Editing an antibody against a non-canonical purine NTP pyrophosphatase

The target is the non-canonical purine NTP pyrophosphatase from Agrilactobacillus: MNKLIIASNNLDKSQELTAYFKTFAVAAVNYQDFHEKVQFPAELADYRANALQKARFIQKVLKTNLPVLGDDSGIELLALPGHFQTKTHREFDQHGSLSHSAYILQLLKDHSQARDIILTSYLALCQGSRYIVGQGQLRGLVAWRAKGTNGFDLDQIVIPKGASQTLAEMSTVQRQRYAQREKAIENLMTNWSDQQWN

The starting antibody Fv, with its heavy and light chains each numbered sequentially: VH: EVQLQQSGPELVQPGASVKISCKTSGYTFTNGEIHWVKQSHGKSLEWIGGIDPETDRTSYKQSFKDKATLTVDKSSSTAYMELNSLTSEDSAVYYCATLFSDYWGQGTLVTVSA VL: DILLTQSPAILSVSPGERVSFSCRASQSVIQNLHWFQQRINGSPRLLIEYIPLSASGIPSRFSGSGSGTDFTLTINSVESEDIADYYCQQTKGSSITFGSGTKLEIK

Predicted structure:
């Protein structure tokens, strides 16, 4: 059916994208099925620009006419304004001895009153010089400890607004209703239909 | 194919304003940002700013923030750049280009008469 | 702003010769360095993007190399239609900037 290539070095993120795109009859495959791992261009201060740049870069690396999907995501913590955001990967990489969840819990051990977190995901689908964008957000709280086994990355510590469980304590279907990446896919697919993009 | 067609040359007096158009065709207008570039005679290219036609979001080089205003008209698939308070330093060729600079307009010569 | 310094200002070569254009950035731009050709009375034309990747439809005689702060555009065998000004551009900084340009002349 419709096919697209995922421009990401994050394989967990890529698998989540592949699974959810399948529910829209879209076959999304990681670019590494066609090419060795590459280093992406410099990170920019804007989620949309980063997603577009990743898609364009892989489009040119593969010299493909298939649509290429770029992504950029990050978090915001109420207790630490100015931390993370578009620099999320960089901040986590600088403290790679801890899992991302463990690191966030450590940062918040002395911030007992402000545990709000926002997870943001941007997707950019490029073909030729044309593109469409999708975005999604999850607002929630950081749990006091990691809980649950169903998920990856921060799923063990994020409790969505309106829920009492972490994402990792939920079933896959239940989690998909809250998660920022799935919301970004839904937004992208609406824009795909509205613009009759082929 | 993708084409960007700019308005014709402008001869203007110091202190006046000018509005340059960039009409696009060959792609869906709201799917691509338009960027503007200045080239003074015998000099290099200078980025002015860009606009996202879907959201009207603009970005400007700091030195052009009070000089240039970028707008779009979705119904005509046309981007515009207005330059105000013109001086001789604004005499240049002005280009519009797509986000990744794959396609460029033909340029618009603006001459500010002394 | 990230300053791009191109050298030399003018290159004068015979058809068939190899020529190289230099671009140096005031700070690292990693791979966010691009090359443009501008023929007399023409608009800029993208040659190399996200060095060293070739833009669509660009002849194989054009190639880009380098990373970080030092970059090169090379024409393997110069042809008469290559008479133009050549500019580098960076897109890492918050403002896009261009180099001063190098003029290619054919003897």
């Amino acid at each position: 059916m419709n096919k697209l290539i995922i421009a990401s070095n994050n394989l967990d993120k890529s698998q989540e994208l592949t699974a959810y795109f399948k529910t829209f009859a879209v076959a999304a495959v990681n670019y590494q099925d066609f090419h060795e791992k590459v280093q992406f261009p410099a990170e920019l201060a804007d989620y949309r620009a980063n997603a577009l740049q990743k898609a364009r870069f892989i489009q040119k690396v593969l010299k493909t006419n298939l649509p290429v999907l770029g992504d950029d995501s990050g978090i915001e913590l109420l207790a630490l304004p100015g931390h993370f955001q578009t620099k999320t990967h960089r901040e986590f990489d600088q403290h790679g001895s801890l899992s991302h969840s463990a690191y966030i819990l450590q940062l918040l051990k002395d911030h007992s009153q402000a545990r709000d977190i926002i997870l943001t995901s941007y997707l950019a689908l490029c073909q030729g010089s044309r593109y469409i964008v999708g975005q999604g957000q999850l607002r929630g709280l950081v749990a006091w400890r990691a809980k649950g086994t169903n998920g990856f990355d921060l799923d063990q510590i994020v409790i969505p607004k309106g829920a009492s469980q972490t994402l990792a304590e939920m079933s896959t279907v239940q989690r998909q209703r809250y998660a920022q990446r799935e919301k970004a896919i839904e937004n992208l697919m609406t824009n795909w239909s509205d613009q009759q993009w082929n | 194919e993708v084409q960007l067609q700019q308005s014709g040359p402008e001869l203007v007096q110091p202190g006046a304003s000018v509005k340059i158009s960039c009409k696009t065709s060959g792609y869906t207008f709201t799917n691509g940002e338009i960027h503007w570039v200045k080239q003074s005679h015998g000099k290099s290219l200078e980025w002015i700013g860009g606009i996202d036609p879907e959201t009207d979001r603009t970005s400007y080089k700091q030195s052009f923030k009070d000089k240039a205003t970028l707008t779009v008209d979705k119904s005509s698939s046309t981007a515009y750049m207005e330059l105000n308070s013109l001086t001789s330093e604004d005499s240049a060729v002005y280009y519009c280009a797509t986000l990744f600079s794959d396609y460029w307009g033909q340029g618009t010569l603006v001459t500010v008469s002394a | 702003d990230i300053l791009l310094t191109q050298s030399p200002a003018i290159l004068s070569v015979s058809p068939g010769e190899r020529v190289s254009f230099s671009c140096r950035a005031s700070q690292s731009v990693i791979q966010n360095l691009h090359w443009f050709q501008q023929r007399i009375n023409g608009s800029p034309r993208l040659l190399i993007e996200y060095i060293p990747l070739s833009a669509s439809g660009i002849p194989s005689r054009f190639s880009g190399s380098g990373s970080g702060t030092d970059f090169t555009l090379t024409i393997n065998s110069v042809e008469s239609e290559d008479i133009a000004d050549y500019y580098c551009q960076q897109t890492k900084g918050s403002s896009i900037t261009f180099g001063s340009g190098t003029k290619l002349e054919i003897k």

All structures and binding outcomes here are computed predictions, not measurements.

What happens with leucine in place of heavy Asp52, in CDR-H2?

Result: The design is predicted to bind better than the start and becomes the parent, the design on which further edits are made. The aspartate forms a salt bridge with target Arg48, whereas leucine rests against that arginine. Heavy Tyr103 also gains contact with target Ser129, and light Leu53 with target Val61. An uncharged side chain seems to suit this spot, perhaps because a carboxylate is costly to strip of water.

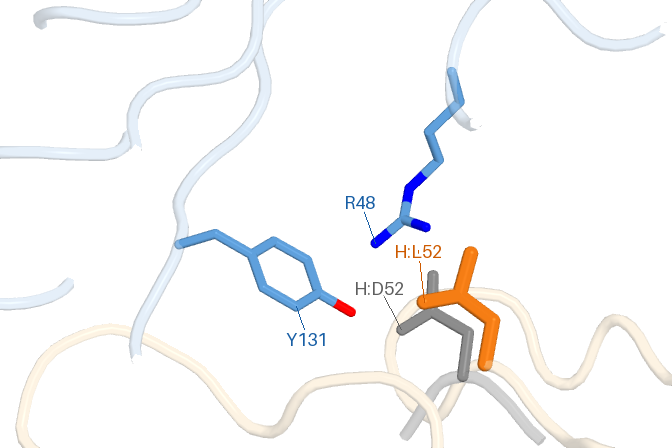
Leucine in place of heavy Asp52 near target Arg48 and Tyr131, with the old side chain gray, the new one orange and target residues blue. Dashes in these pictures mark polar contacts in a single prediction; the text counts only contacts that most of the models share.

How does the parent fare with tyrosine in place of light Thr91, in CDR-L3?

Result: It ranks far lower, and the edit is dropped. Threonine only grazes target Leu44. Tyrosine presses against it, but the antibody shifts. Despite new contacts with target Arg48, heavy Leu99, heavy Tyr103 and light Ile30 lose their hold on target Tyr131, Ser129 and Ala42, respectively. The ring may fit only at the expense of packing elsewhere.

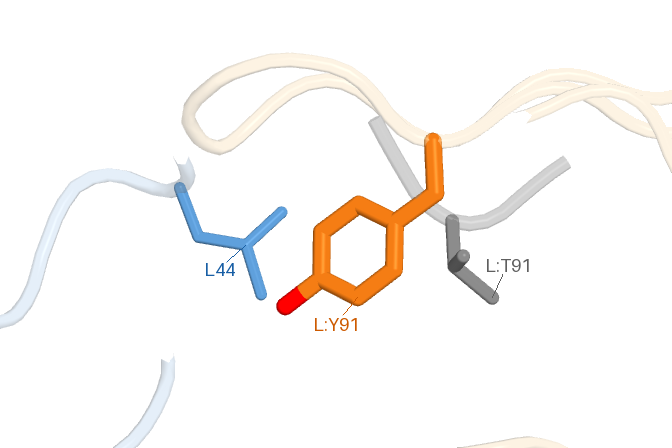
Tyrosine in place of light Thr91, beside target Leu44.

What about methionine in place of heavy Glu33, with serine in place of heavy Tyr103?

Result: This design scores far below the parent, which stays. Glu33, in CDR-H1, makes a backbone hydrogen bond with target Tyr131, and Tyr103, in CDR-H3, lies against target Ser129. The edits remove a charge and a broad ring, but no reliable complex emerges to show which matters.

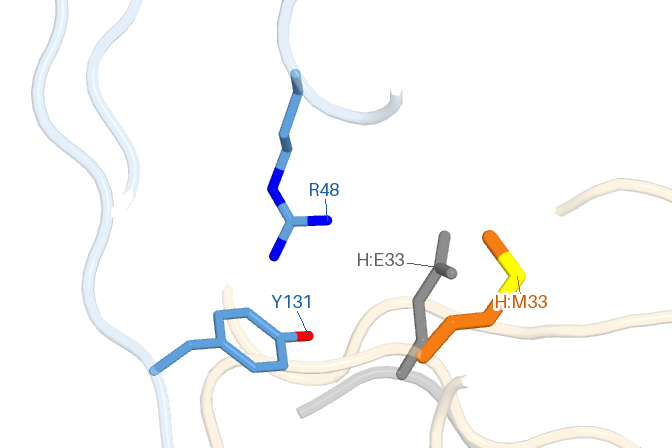
Methionine in place of heavy Glu33, overlaid on the parent's pose near target Arg48 and Tyr131.

What follows from histidine in place of heavy Phe29 and isoleucine in place of heavy Arg57?

Result: Predicted binding is far weaker, with no dependable pose, so neither edit is kept. Isoleucine cannot make the salt bridge that Arg57, in CDR-H2, forms with target Asp46. Phe29 has no lasting target contact but may support CDR-H1 from within. Either loss could be responsible.

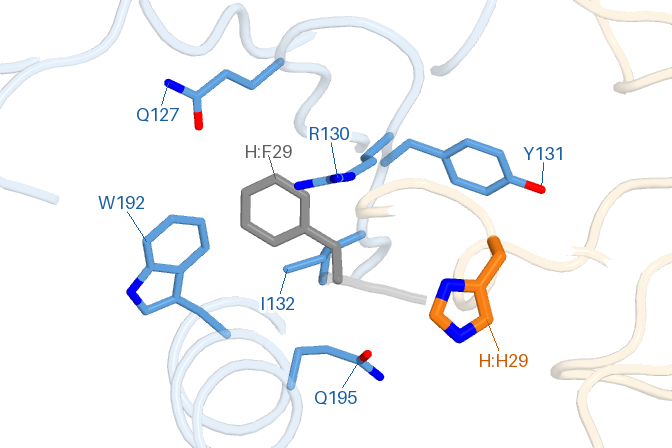
Histidine in place of heavy Phe29, overlaid on the parent's pose near target Arg130, Tyr131 and Gln195.

How does proline in place of heavy Glu33 do alongside threonine in place of light Ile30?

Result: The pair ranks far lower and is discarded, its placement on the target uncertain. Proline lacks an amide hydrogen and constrains the chain, which could disturb the backbone hydrogen bond between Glu33 and target Tyr131. Threonine offers less nonpolar surface than Ile30, in CDR-L1, sets against target Ala42.

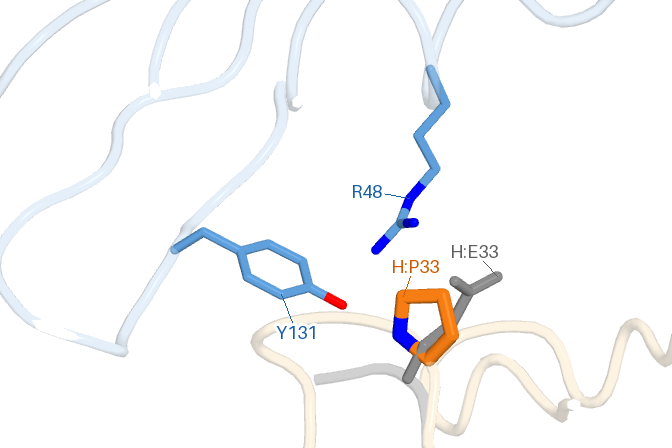
Proline in place of heavy Glu33, overlaid on the parent's pose near target Arg48 and Tyr131.

What is the effect of isoleucine in place of heavy Leu99 and tyrosine in place of light Ser56?

Result: The design is predicted to bind far worse, and the parent stands. Leu99, in CDR-H3, nestles against target Tyr131, while Ser56, in CDR-L2, hydrogen bonds to target Lys60. Branching nearer the backbone or adding a bulky ring might spoil these fits, but the modelled complex is too uncertain to tell.

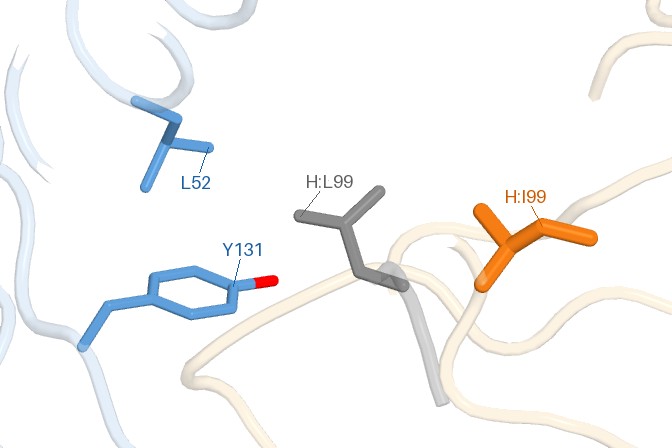
Isoleucine in place of heavy Leu99, overlaid on the parent's pose near target Leu52 and Tyr131.

What comes of methionine in place of heavy Phe29 with arginine in place of light Ile30?

Result: It scores far below the parent, finds no convincing pose and is set aside. Arginine puts a long, charged side chain where isoleucine meets the small, nonpolar target Ala42. Phe29 has no regular target partner, so any harm from methionine may be indirect. Neither position has been changed alone.

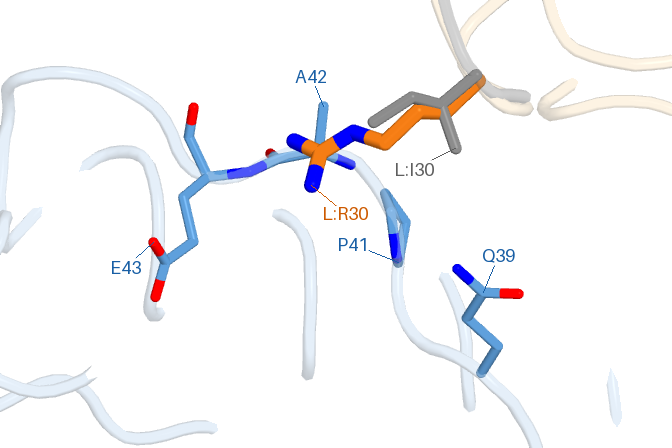
Arginine in place of light Ile30, overlaid on the parent's pose near target Gln39, Pro41, Ala42 and Glu43.

What does leucine in place of heavy Asp102, in CDR-H3, do?

Result: This edit alone gives far weaker predicted binding and is not kept. Asp102 forms a salt bridge with Arg56 on a target helix. Leucine cannot balance that positive charge, and no trustworthy pose remains, suggesting that the pairing helps anchor the antibody.

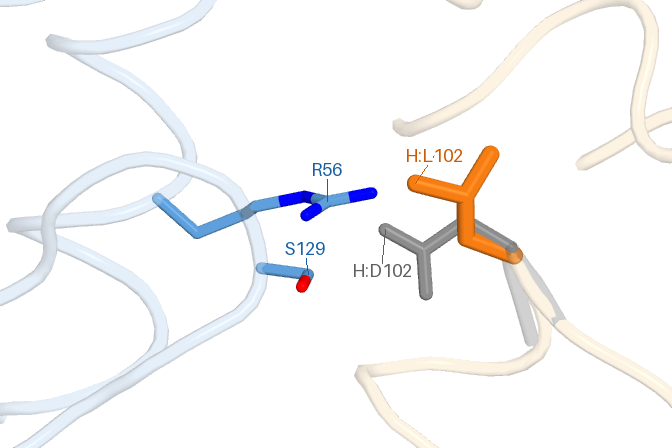
Leucine in place of heavy Asp102, overlaid on the parent's pose near target Arg56 and Ser129.

Where do isoleucine in place of heavy Leu52 and phenylalanine in place of heavy Leu99 leave the design?

Result: It ranks about level with the parent, which is retained. The leucines lie against target Arg48 and Tyr131, respectively. The antibody shifts, and neither replacement keeps a consistent target contact. The contacts do not explain why the ranking holds.

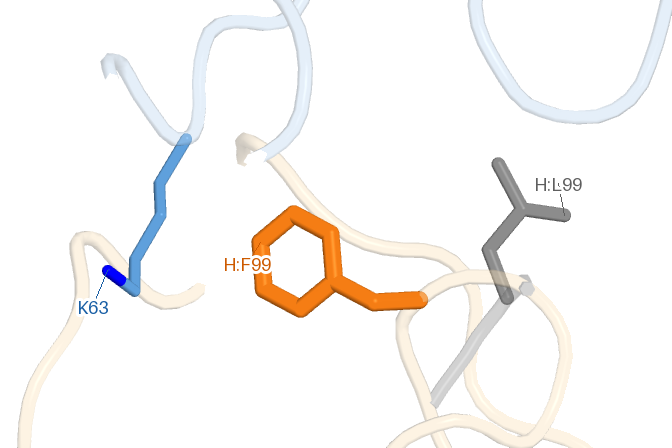
Phenylalanine in place of heavy Leu99 near target Lys63, with the parent overlaid on the new pose.

What happens with histidine in place of heavy Gly32 and leucine in place of light Gln31?

Result: The design ranks far lower, cannot be placed with confidence and is dropped. Gly32, in CDR-H1, just brushes target Tyr131, and a histidine there may crowd the site or restrict the loop. Gln31, in CDR-L1, leans on target Phe57. Leucine could in principle do likewise, but its separate effect is unknown.

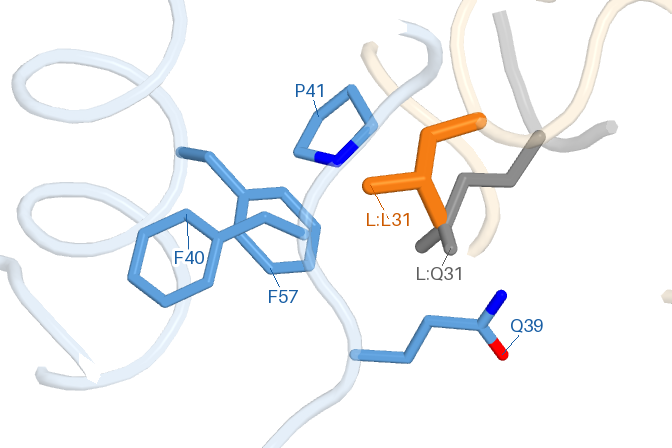
Leucine in place of light Gln31, overlaid on the parent's pose near target Gln39, Phe40, Pro41 and Phe57.

How do asparagine in place of heavy Thr30 and tyrosine in place of light Leu53 fare together?

Result: The design is predicted to bind more tightly and becomes the parent, carrying both edits along with heavy Leu52. In CDR-L2, tyrosine covers the same target Phe57, Lys60 and Val61 as leucine, and its broader ring plausibly suits this largely nonpolar helical patch. In CDR-H1, Asn30 gives up threonine's faint contact with target Gln195. Nearby, heavy Tyr27 gains packing and a hydrogen bond with target Tyr131, while light Ser56 loses its bond to target Lys60. Neither edit can be credited alone.

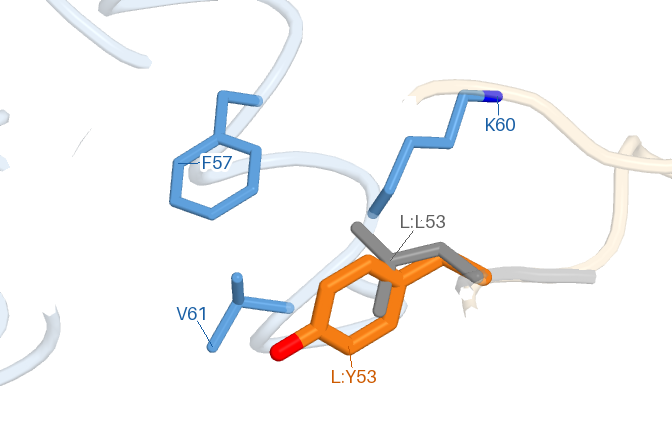
Tyrosine in place of light Leu53, beside target Phe57, Lys60 and Val61.

What about asparagine in place of light Gln31, combined with tyrosine in place of light Thr91?

Result: It scores below the new parent, so both edits are left behind. The shorter asparagine only skims target Phe57 and the loop from Gln39 to Ala42. Tyrosine again reaches target Leu44, and again heavy Leu99 parts from target Tyr131, this time along with heavy Tyr27. Heavy Glu33 also nears the like-charged target Asp46. New contacts with target Pro41 and Gln53 apparently do not compensate.

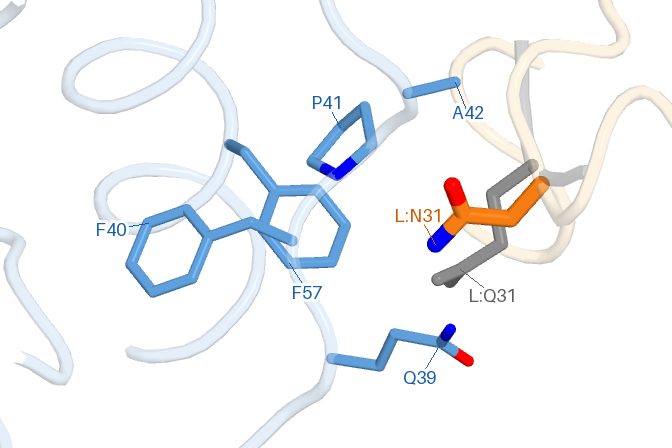
Asparagine in place of light Gln31, beside target Gln39, Phe40, Pro41, Ala42 and Phe57.

What is the effect of tyrosine in place of light Asn32, in CDR-L1?

Result: The design is predicted to bind far more weakly and is discarded. Asn32 sits against target Ala42 and hydrogen bonds to both its backbone and target Gln53, linking a loop to a helix. Tyrosine is probably too large to reproduce that arrangement, and no credible pose is found.

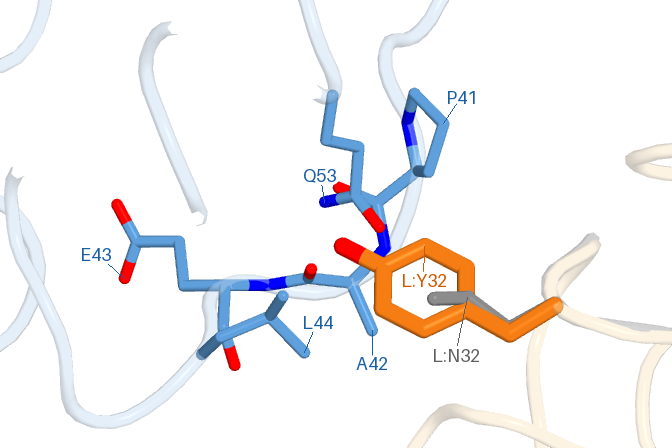
Tyrosine in place of light Asn32, overlaid on the parent's pose near target Pro41, Ala42, Leu44 and Gln53.

How does asparagine in place of heavy Leu52 compare?

Result: It scores about the same, and leucine stays. Asparagine makes only glancing contact with target Arg48. Heavy Asn31 loses its backbone hydrogen bond with that arginine, and heavy Tyr27 lets go of target Tyr131. Since asparagine resembles the original aspartate without its charge, the earlier gain may owe more to removing charge than to leucine's packing.

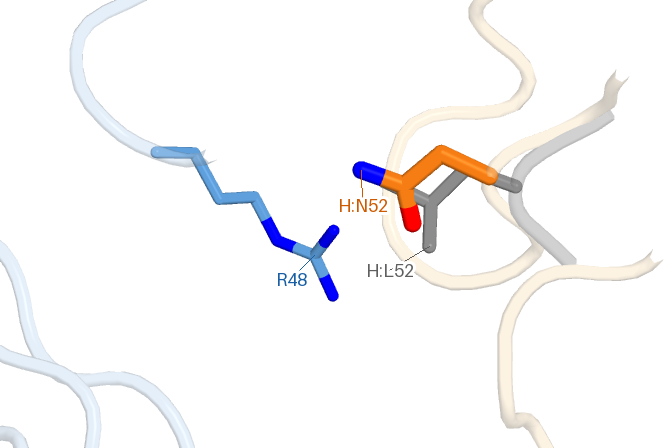
Asparagine in place of heavy Leu52, beside target Arg48.

What follows from methionine in place of heavy Glu33 and aspartate in place of heavy Leu52?

Result: The pair is predicted to bind worse and is not adopted. Aspartate restores the salt bridge with target Arg48 but also sits near target Asp46, where repulsion may offset it. Methionine loses the backbone hydrogen bond with target Tyr131 and only brushes target Asp46 and Ala49. Heavy Leu99 moves from target Tyr131 to Ala49. The outcome fits a preference for a neutral heavy position 52, though methionine may contribute.

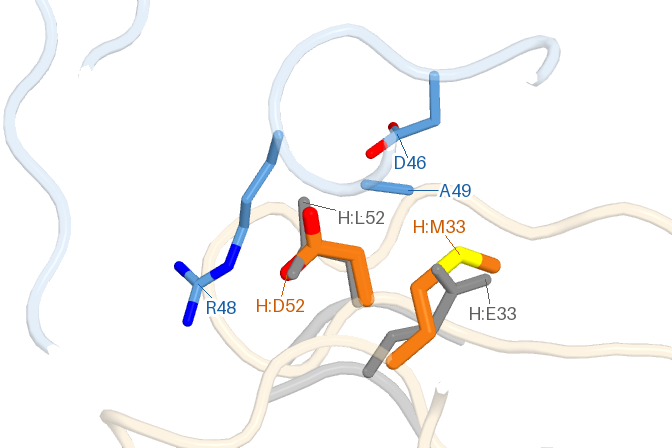
Aspartate in place of heavy Leu52 and methionine in place of heavy Glu33 near target Asp46, Arg48 and Ala49, with the parent overlaid on the new pose.

What comes of glutamate in place of heavy Asp102 and aspartate in place of light Glu49?

Result: The design ranks far lower, with no reliable pose, and the parent stays. Asp102 pairs with target Arg56, and the framework residue Glu49 lies along target Arg56 and Lys60, forming salt bridges with them. Both edits preserve charge while changing length, so reach appears to matter for at least one position.

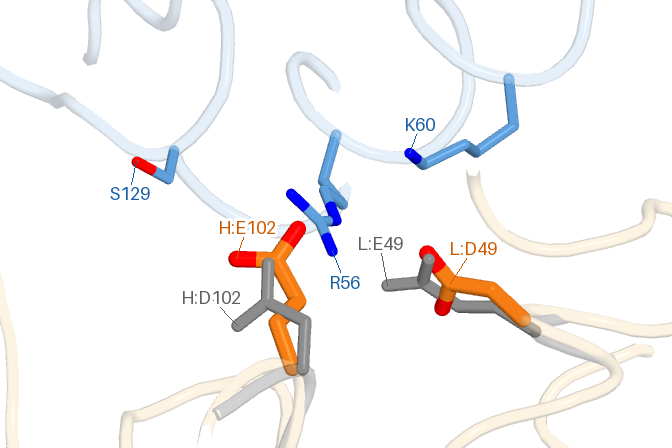
Aspartate in place of light Glu49 and glutamate in place of heavy Asp102, overlaid on the parent's pose near target Arg56, Lys60 and Ser129.

What happens with tryptophan in place of heavy Glu33 and asparagine in place of heavy Tyr103?

Result: It scores below the parent, and neither edit is kept. Tryptophan grazes target Asp46 and lacks the backbone hydrogen bond with target Tyr131, while asparagine loses touch with target Ser129. Heavy Tyr27 also leaves target Tyr131. These losses seem to outweigh gains such as a hydrogen bond from heavy Thr28 to the backbone of target Trp197.

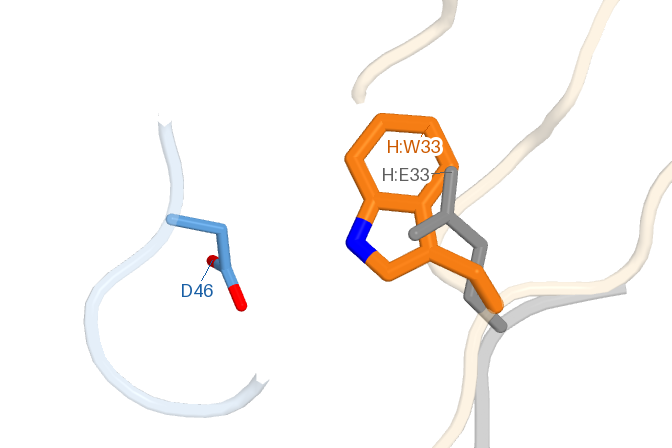
Tryptophan in place of heavy Glu33 near target Asp46, with the parent overlaid on the new pose.

The best design overall has leucine in place of heavy Asp52, asparagine in place of heavy Thr30 and tyrosine in place of light Leu53. It is predicted to bind far better than the start, with moderate confidence in the modelled interface.

Its sequence is: VH: EVQLQQSGPELVQPGASVKISCKTSGYTFNNGEIHWVKQSHGKSLEWIGGILPETDRTSYKQSFKDKATLTVDKSSSTAYMELNSLTSEDSAVYYCATLFSDYWGQGTLVTVSA VL: DILLTQSPAILSVSPGERVSFSCRASQSVIQNLHWFQQRINGSPRLLIEYIPYSASGIPSRFSGSGSGTDFTLTINSVESEDIADYYCQQTKGSSITFGSGTKLEIK

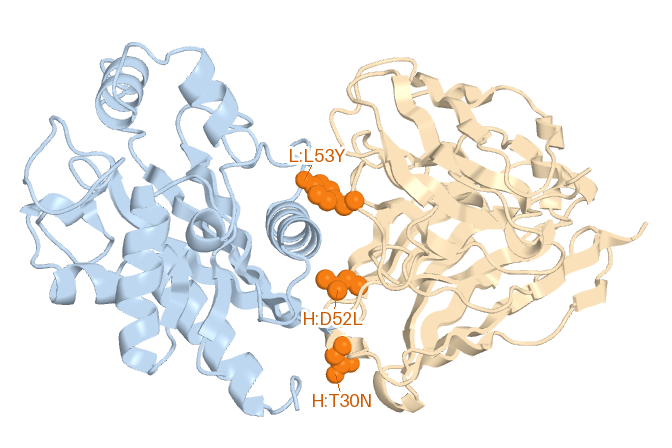
The whole final complex, with the target pale blue, the antibody pale orange and side chains that differ from the start shown as orange spheres.

Against this target, the predictions favor acidic side chains of the right length facing target Arg56 and Lys60, as heavy Asp102 and light Glu49 provide. They favor a small amide at light position 32, between target Ala42 and Gln53, and a neutral residue at heavy position 52, where target Arg48 has the acidic Asp46 nearby.

Aromatic residues supply much of the modelled packing: heavy Phe100 against target Leu52 and Arg56, light Tyr50 against target Pro41, Gln53 and Phe57, and light Tyr53 against target Phe57, Lys60 and Val61. Phe100 and Tyr50 are never varied, and Tyr53 arrives only with heavy Asn30. Heavy Tyr27, Asn31, Glu33 and Leu99 surround target Tyr131, though not all their contacts appear essential.

The predictions argue against tyrosine at light positions 32 and 91, leucine at heavy position 102 and aspartate at heavy position 52. Heavy Phe29, Glu33 and Tyr103 and light Ile30 and Gln31 also look safer left alone, although that evidence comes only from paired edits.